Minibinder variants against bacterial RNA polymerase subunit sigma-24

Target, RNA polymerase subunit sigma-24: MDAAQLKDQIPALRRYARALTGSAWAADDLVQDTLERACTKWTLWTAGSNLRAWLFTIMHNIHVSDVRRVIRHQAATDPEGLEGEALGLAAPASHADSRMDLQRCLLLLPEDQRTVLLLVALEDMSYAEVAKITGSPLGTVMSRLSRARTRLQNLMDGTPASSKRGADVVPLQRVR

Starting binder: GLIQQIADLLEKFERDVAKLDPDDPDTRWLAKMNRSSQRAFAEMKAAGAPAAEFQALKKLVFVLLAVLADVSEEQKRRQ

Predicted structure:
Amino acid sequence: MDAAQLKDQIPALRRYARALTGSAWAADDLVQDTLERACTKWTLWTAGSNLRAWLFTIMHNIHVSDVRRVIRHQAATDPEGLEGEALGLAAPASHADSRMDLQRCLLLLPEDQRTVLLLVALEDMSYAEVAKITGSPLGTVMSRLSRARTRLQNLMDGTPASSKRGADVVPLQRVR
Amino acid sequence: GLIQQIADLLEKFERDVAKLDPDDPDTRWLAKMNRSSQRAFAEMKAAGAPAAEFQALKKLVFVLLAVLADVSEEQKRRQ
Repeated sequence: MDAAQLKDQIPALRRYARALTGSAWAADDLVQDTLERACTKWTLWTAGSNLRAWLFTIMHNIHVSDVRRVIRHQAATDPEGLEGEALGLAAPASHADSRMDLQRCLLLLPEDQRTVLLLVALEDMSYAEVAKITGSPLGTVMSRLSRARTRLQNLMDGTPASSKRGADVVPLQRVR
Repeated sequence: GLIQQIADLLEKFERDVAKLDPDDPDTRWLAKMNRSSQRAFAEMKAAGAPAAEFQALKKLVFVLLAVLADVSEEQKRRQ
């Protein structure tokens, strides 16, 4: 029985789920679903292999499926609600207060960028491990991480997310 | 058998959670996990689930009891 090995991973799973979802109860649901899936599939885990990466792969797949389902539902049923909520949140967060809550800024990142950033920066995973967990090529992981860091820095500094668009330009913009 | 073993583990889980500080978020998380495990057990019994599913539930309850023990020790340390 590998109960102790699985137990030892639960604090990291809970920490990551909280940062991903921004909600203690949604994080608890995600962790529960991950543990249930892991116990159902535990014979598929190769003993002695990287249990942490395996569990994070399970959690990632559940989370991505949940995110896709929510996006499809909102787009189909309440387009105005999506716009209204985004605009309301951005106004308080986009003021010159560069000490904006990190959790709010993380939730403003695209999901694929938030995932890569958290796995590297919070969970201290290698790029190769992140590539395996997300099912993405290594180069994709590196580019997502670079964009995530830039976007997060801009959000926390109050800089608009479109800063690479210093060329929000009239057609004569070859000035750079 | 396996079903009785799970019933005994779930009874222990419920008793041990009840001894924890009810205001601690970890206690509330364990209580939620206990309720979900109890529900899954009842549903699996009613549906005649295969032994492999009961083995998976037993493993989950073992893991949750190990977490509970850690939470209990941490709460005692804070008194």

All structures and binding outcomes described here were computed rather than measured.

Round 1. The binder mutations L60H and V63A together ranked worse than the starting design. Leu60 had rested against target Leu35, Glu36 and Cys39, and Val63 against target Ala3, Leu6 and Lys7. The variant could not be placed reliably on the target. A polar ring and a shorter side chain probably weakened these largely hydrophobic contacts, though their effects were not separated.

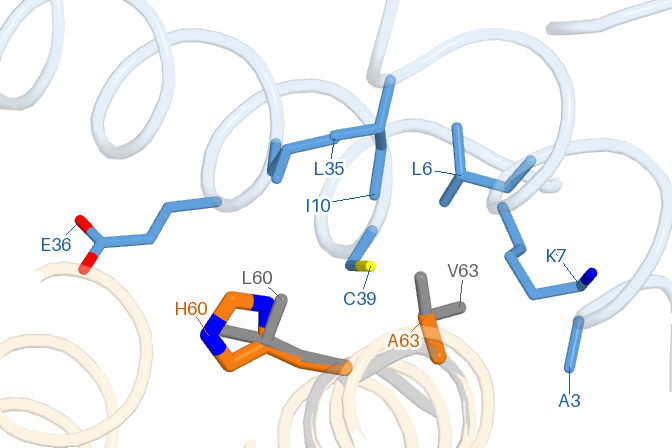
L60H and V63A overlaid on the earlier pose near target Leu6, Leu35 and Cys39, with old side chains gray, new ones orange and target residues blue. Each close-up shows one of several predicted models, with close polar atoms joined by dashes; the text counts only contacts that most of the models share.

Round 2. P25D with F62Q came out far ahead in the prediction and became the working design. Binder Pro25 had made no consistent contact, whereas Asp25, in helix 2, formed salt bridges with target Arg14 and Arg18. In helix 3, Gln62 gave up the contact between Phe62 and target Met1. The new charge pairing was the likelier source of the gain, but neither mutation was tested alone.

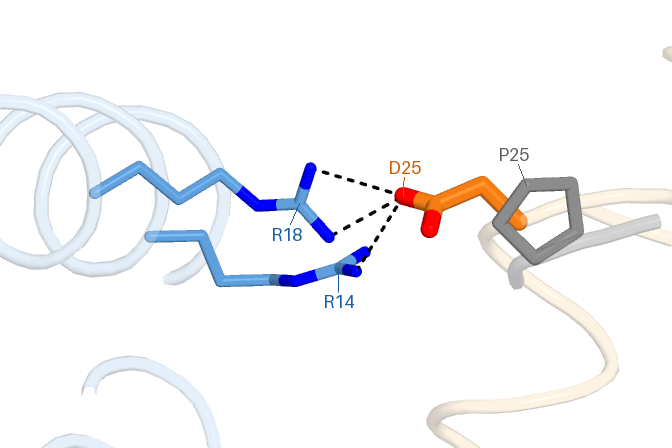
P25D beside target Arg14 and Arg18.

Round 3. D25N and K32T were predicted to be very harmful together. The binder's neutral Asn25 only grazed target Arg14, replacing both arginine salt bridges. Binder Lys32 had lain against target Asp28 and paired with Asp29, while Thr32 found no lasting partner. The result suggested that helix 2 relied on complementary charges.

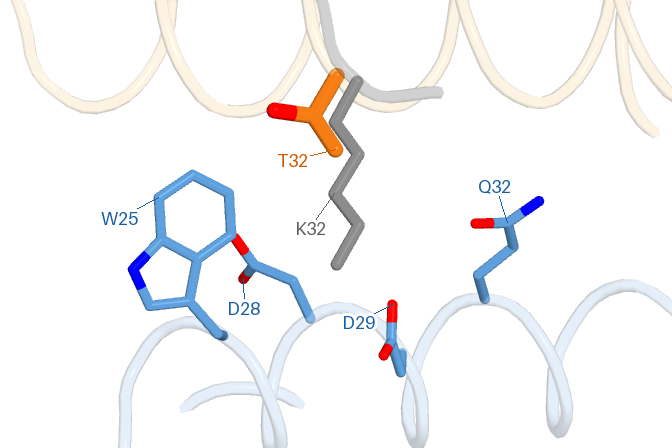
K32T with target Trp25, Asp28, Asp29 and Gln32.

Round 4. On its own, A66N ranked far worse than the working design. Both alanine and asparagine at this helix 3 position touched target Lys7, so the contacts did not explain the drop. A larger, polar side chain may have been hard to accommodate there.

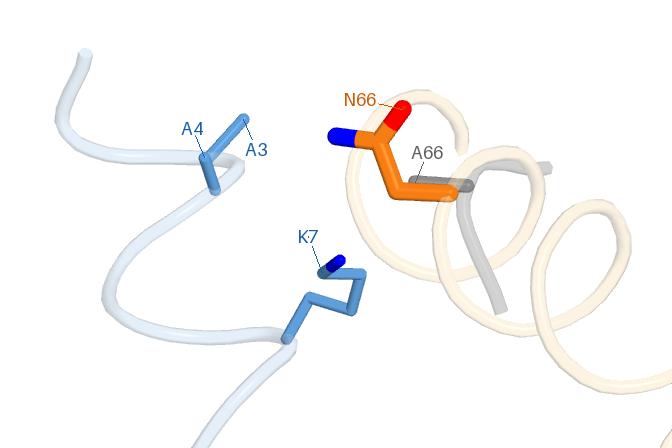
A66N near target Ala3, Ala4 and Lys7.

Round 5. W29P fell far behind in the prediction. Binder Trp29 had spanned target Ile10, Arg14, Asp28 and Leu35, and the variant had no dependable binding geometry. Proline removed the broad aromatic surface and, lacking a backbone amide hydrogen, may also have disturbed helix 2.

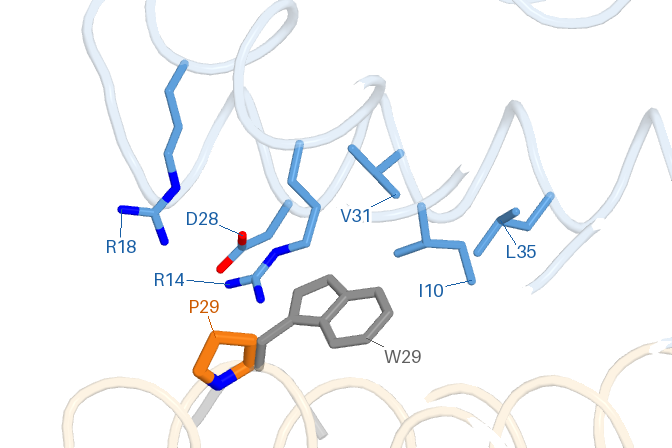
W29P superimposed on the earlier pose, among target Ile10, Arg14, Asp28 and Leu35.

Round 6. The pair K59I and V67L ranked better, and both mutations were carried forward. Binder Ile59 met target Cys39 and Trp42 as lysine had, but offered these nonpolar residues an uncharged partner. Binder Leu67 kept valine's contact with target Lys7 and also reached Ile10. Either change could have improved the hydrophobic fit of helix 3.

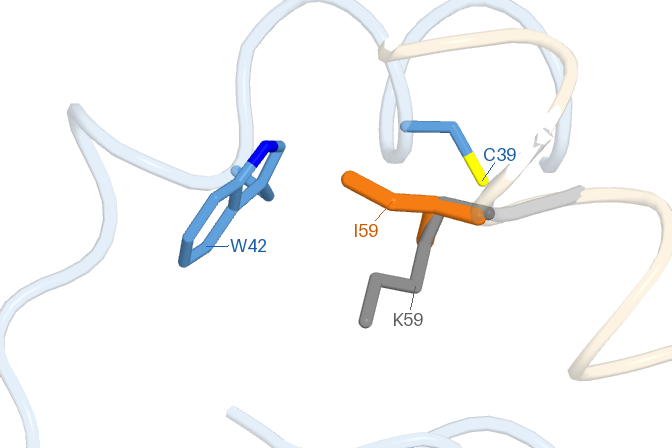
K59I next to target Cys39 and Trp42.

Round 7. W29Y came out behind the new working design in the prediction. Binder Tyr29 retained target Ile10, Arg14 and Asp28 but lost Val31 and Leu35, both of which tryptophan had reached. Binder Lys32 gained a hydrogen bond to the backbone of target Trp25, which apparently did not make up for the smaller ring's reduced hydrophobic coverage.

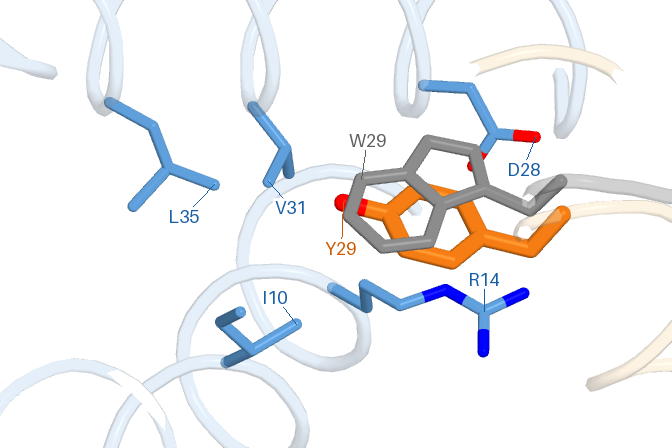
W29Y among target Ile10, Arg14, Asp28, Val31 and Leu35.

Round 8. Combining V63D with A66L was predicted to be strongly harmful. Binder Val63 had sat against target Ala3, Leu6 and Lys7, and binder Ala66 against that same lysine. No trustworthy arrangement emerged for the variant. Burying a carboxylate at position 63, crowding at position 66, or both could have been responsible.

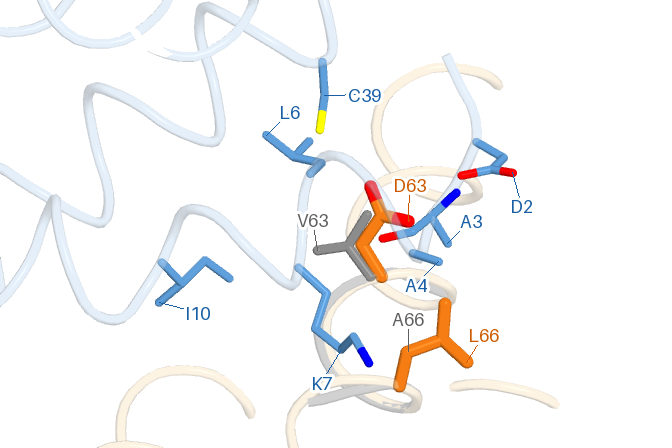
V63D and A66L laid over the earlier pose, near target Ala3, Ala4, Leu6 and Lys7.

Round 9. L60F plus D70E ranked far worse. Binder Phe60 touched target Leu35 and Glu36 in addition to Cys39, leucine's partner in the working design. Binder Glu70 kept the salt bridge to target Lys7 and remained near the like-charged Asp8, but lost aspartate's close packing against the lysine. The contacts gave no clear cause for so large a drop; either larger side chain may have fitted poorly.

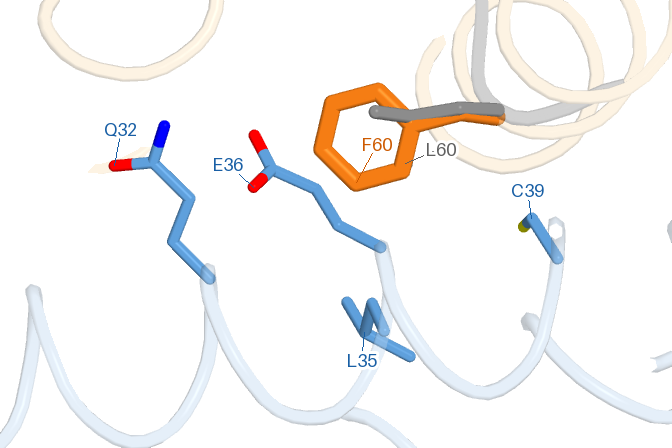
L60F facing target Gln32, Leu35, Glu36 and Cys39.

Round 10. With S36L and A56L, the binder came out far behind in the prediction. Its Ser36 had formed a hydrogen bond with target Gln32, and its Ala56 had touched target Cys39. The variant's placement was uncertain, but loss of the hydroxyl and added bulk at two small positions were plausible causes.

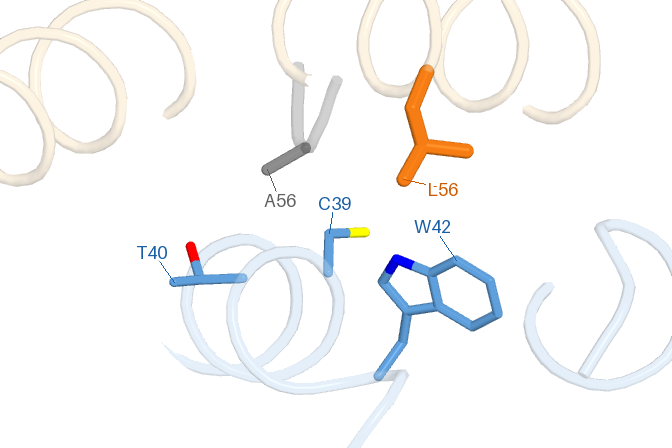
A56L mapped onto the earlier pose beside target Cys39, Thr40 and Trp42.

Round 11. S36V and A56S, at the same binder positions, also ranked far worse, and again no reliable complex was obtained. Valine could not reproduce the side-chain hydrogen bond to target Gln32, and serine added polarity where alanine had met target Cys39. This round and the previous one both removed the binder's Ser36 hydroxyl, but neither isolated its role.

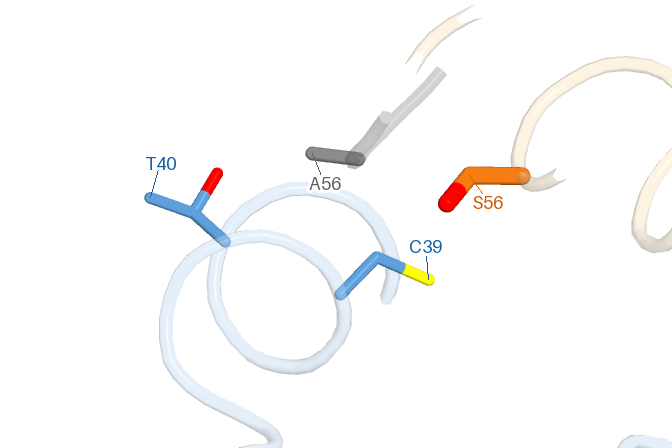
A56S on the earlier pose, with target Cys39 and Thr40.

Round 12. L60M together with L67I was predicted to be highly harmful. Binder Leu60 had contacted target Cys39, and binder Leu67 had contacted target Lys7 and Ile10. The variant did not settle into a credible position. Since both replacements were hydrophobic, side-chain shape seemed to matter at one or both sites.

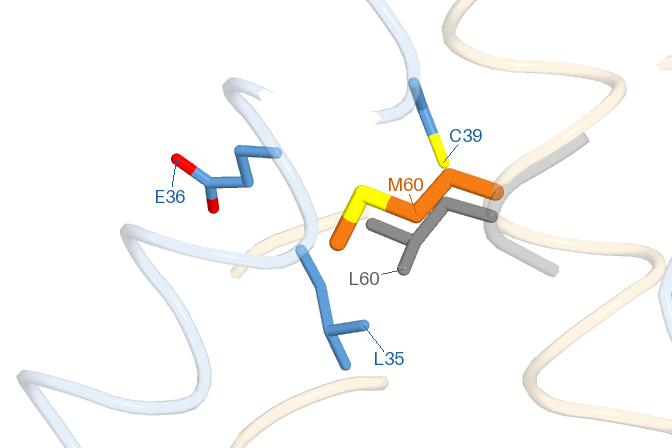
L60M near target Leu35, Glu36 and Cys39.

Round 13. The mutations D26Y and W29S left the binder far behind in the prediction. Its Tyr26 leaned on target Arg14 without aspartate's salt bridge. Its Ser29 formed hydrogen bonds with target Arg14 and Asp28 but no longer covered Ile10, Val31 or Leu35. Elsewhere, binder Lys32 and Met33 gained contacts with target Trp25 and Val31, respectively, binder Ser36 exchanged its hydrogen bond with target Gln32 for simple contact, and binder Ile59 lost target Trp42. The new interactions apparently could not replace the lost charge pairing and aromatic surface.

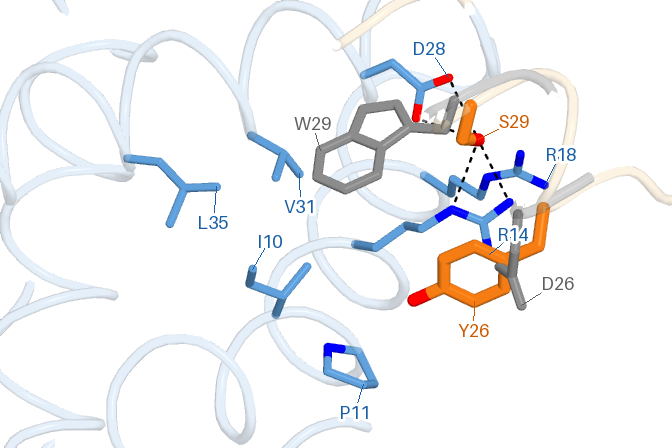
W29S and D26Y with target Ile10, Arg14, Asp28, Val31 and Leu35.

Round 14. The single mutation A66V ranked far worse. Binder Val66 still touched target Lys7, leaving the result unexplained by contacts. With polar asparagine and nonpolar valine both disfavored, limited space or alanine's greater helix propensity was a more consistent explanation than polarity.

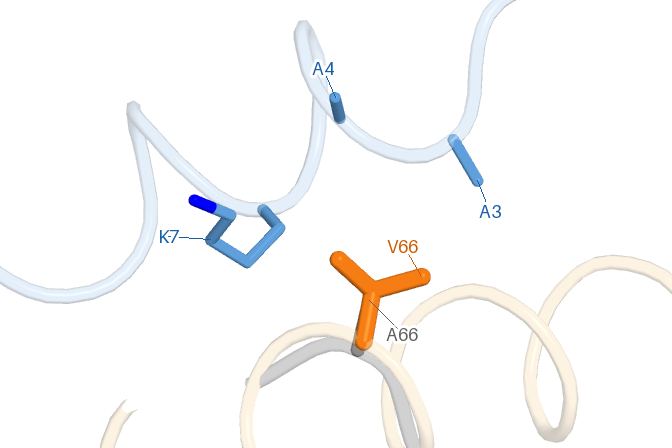
A66V beside target Ala3, Ala4 and Lys7.

Round 15. A66L paired with L67I was predicted to do substantial harm. Binder Ala66 and Leu67 had shared target Lys7, with the leucine extending to target Ile10, and the variant's contacts could not be assigned with confidence. The outcome fitted a preference for alanine at position 66, although the β-branched isoleucine may have contributed.

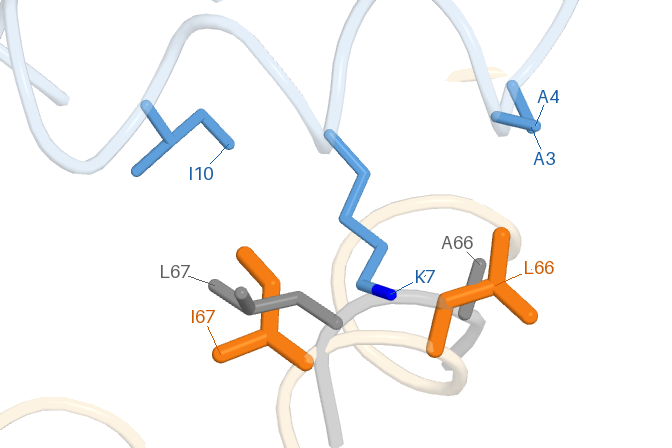
A66L and L67I near target Ala3, Ala4, Lys7 and Ile10.

Round 16. L67Y came out ahead in the prediction and entered the working design. Whereas binder Leu67 had met target Lys7 and Ile10, the tyrosine lay against target Ile10 and Pro11. Aromatic rings often sit favorably against proline, which may explain the gain despite the loss of contact between binder Ala56 and target Cys39.

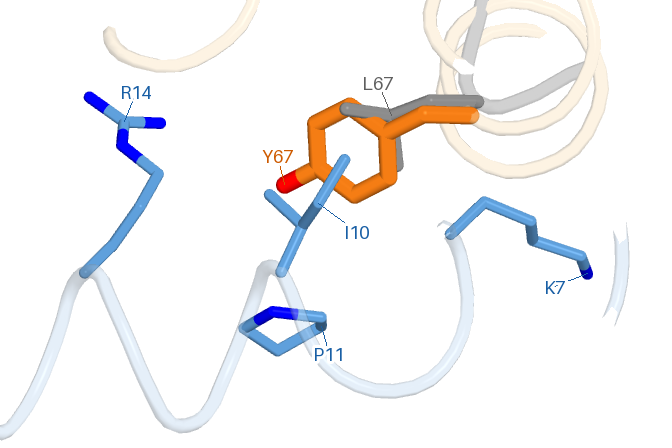
L67Y with target Lys7, Ile10, Pro11 and Arg14.

Round 17. K32R and M33Q jointly ranked far worse. Binder Arg32 kept the salt bridge to target Asp29, added one to Asp28 and touched Trp25, but lost lysine's hydrogen bond to target Gln32. Binder Gln33 contacted that glutamine as methionine had. The lost hydrogen bond or the greater polarity at position 33 may have outweighed the extra charge pairing.

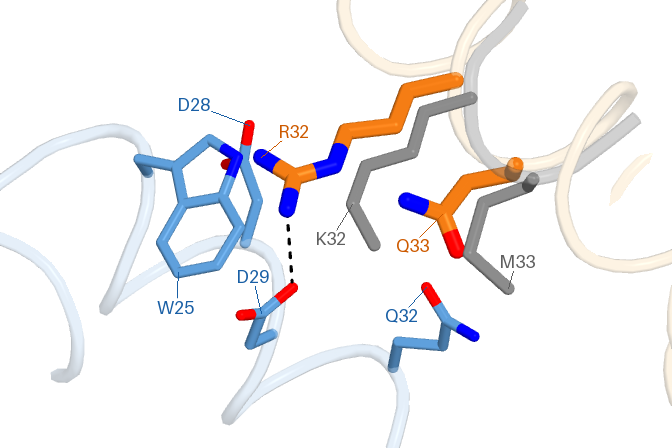
K32R and M33Q facing target Trp25, Asp28, Asp29 and Gln32.

The best design was that of round 16, which carried P25D, K59I, F62Q and V67Y, the last by way of leucine. It ranked far better than the start, and its interface was predicted with confidence.

Final binder: GLIQQIADLLEKFERDVAKLDPDDDDTRWLAKMNRSSQRAFAEMKAAGAPAAEFQALKILVQVLLAYLADVSEEQKRRQ

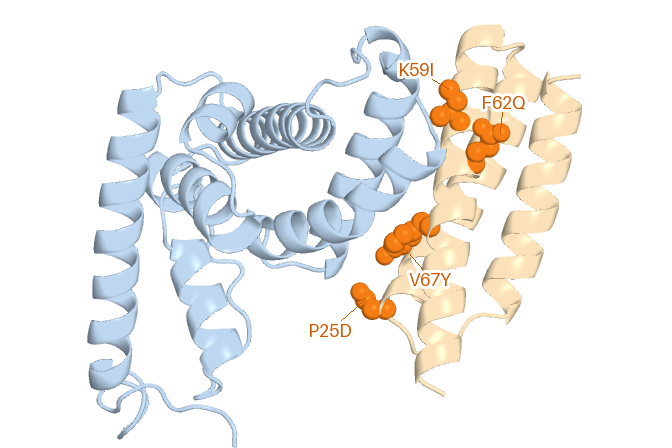
The final complex, with the target pale blue, the binder pale orange and side chains that differ from the start shown as orange spheres.

On binder helix 2, the predictions favored complementary charges around a large aromatic residue. Aspartate at position 25 paired with target Arg14 and Arg18, aspartate at 26 with target Arg14, and lysine at 32 with target Asp29. Tryptophan at 29 covered target Ile10, Val31 and Leu35, and even tyrosine was a poorer substitute. Binder Lys32, Met33 and Ser36 surrounded target Gln32, although these were changed only in paired mutations.

On helix 3, the predictions favored mainly nonpolar side chains of particular shapes: isoleucine at 59 against target Cys39 and Trp42, leucine at 60 against target Leu35 and Cys39, valine at 63 against target Ala3, Leu6 and Lys7, and tyrosine at 67 against target Ile10 and Pro11. Alanine at 66 and aspartate at 70 engaged target Lys7. The clearest changes to avoid were replacing binder Trp29 and enlarging binder Ala66. With less certain attribution, the predictions also disfavored removing the helix 2 interface charges or the Ser36 hydroxyl, and placing polar groups at positions 60 and 63.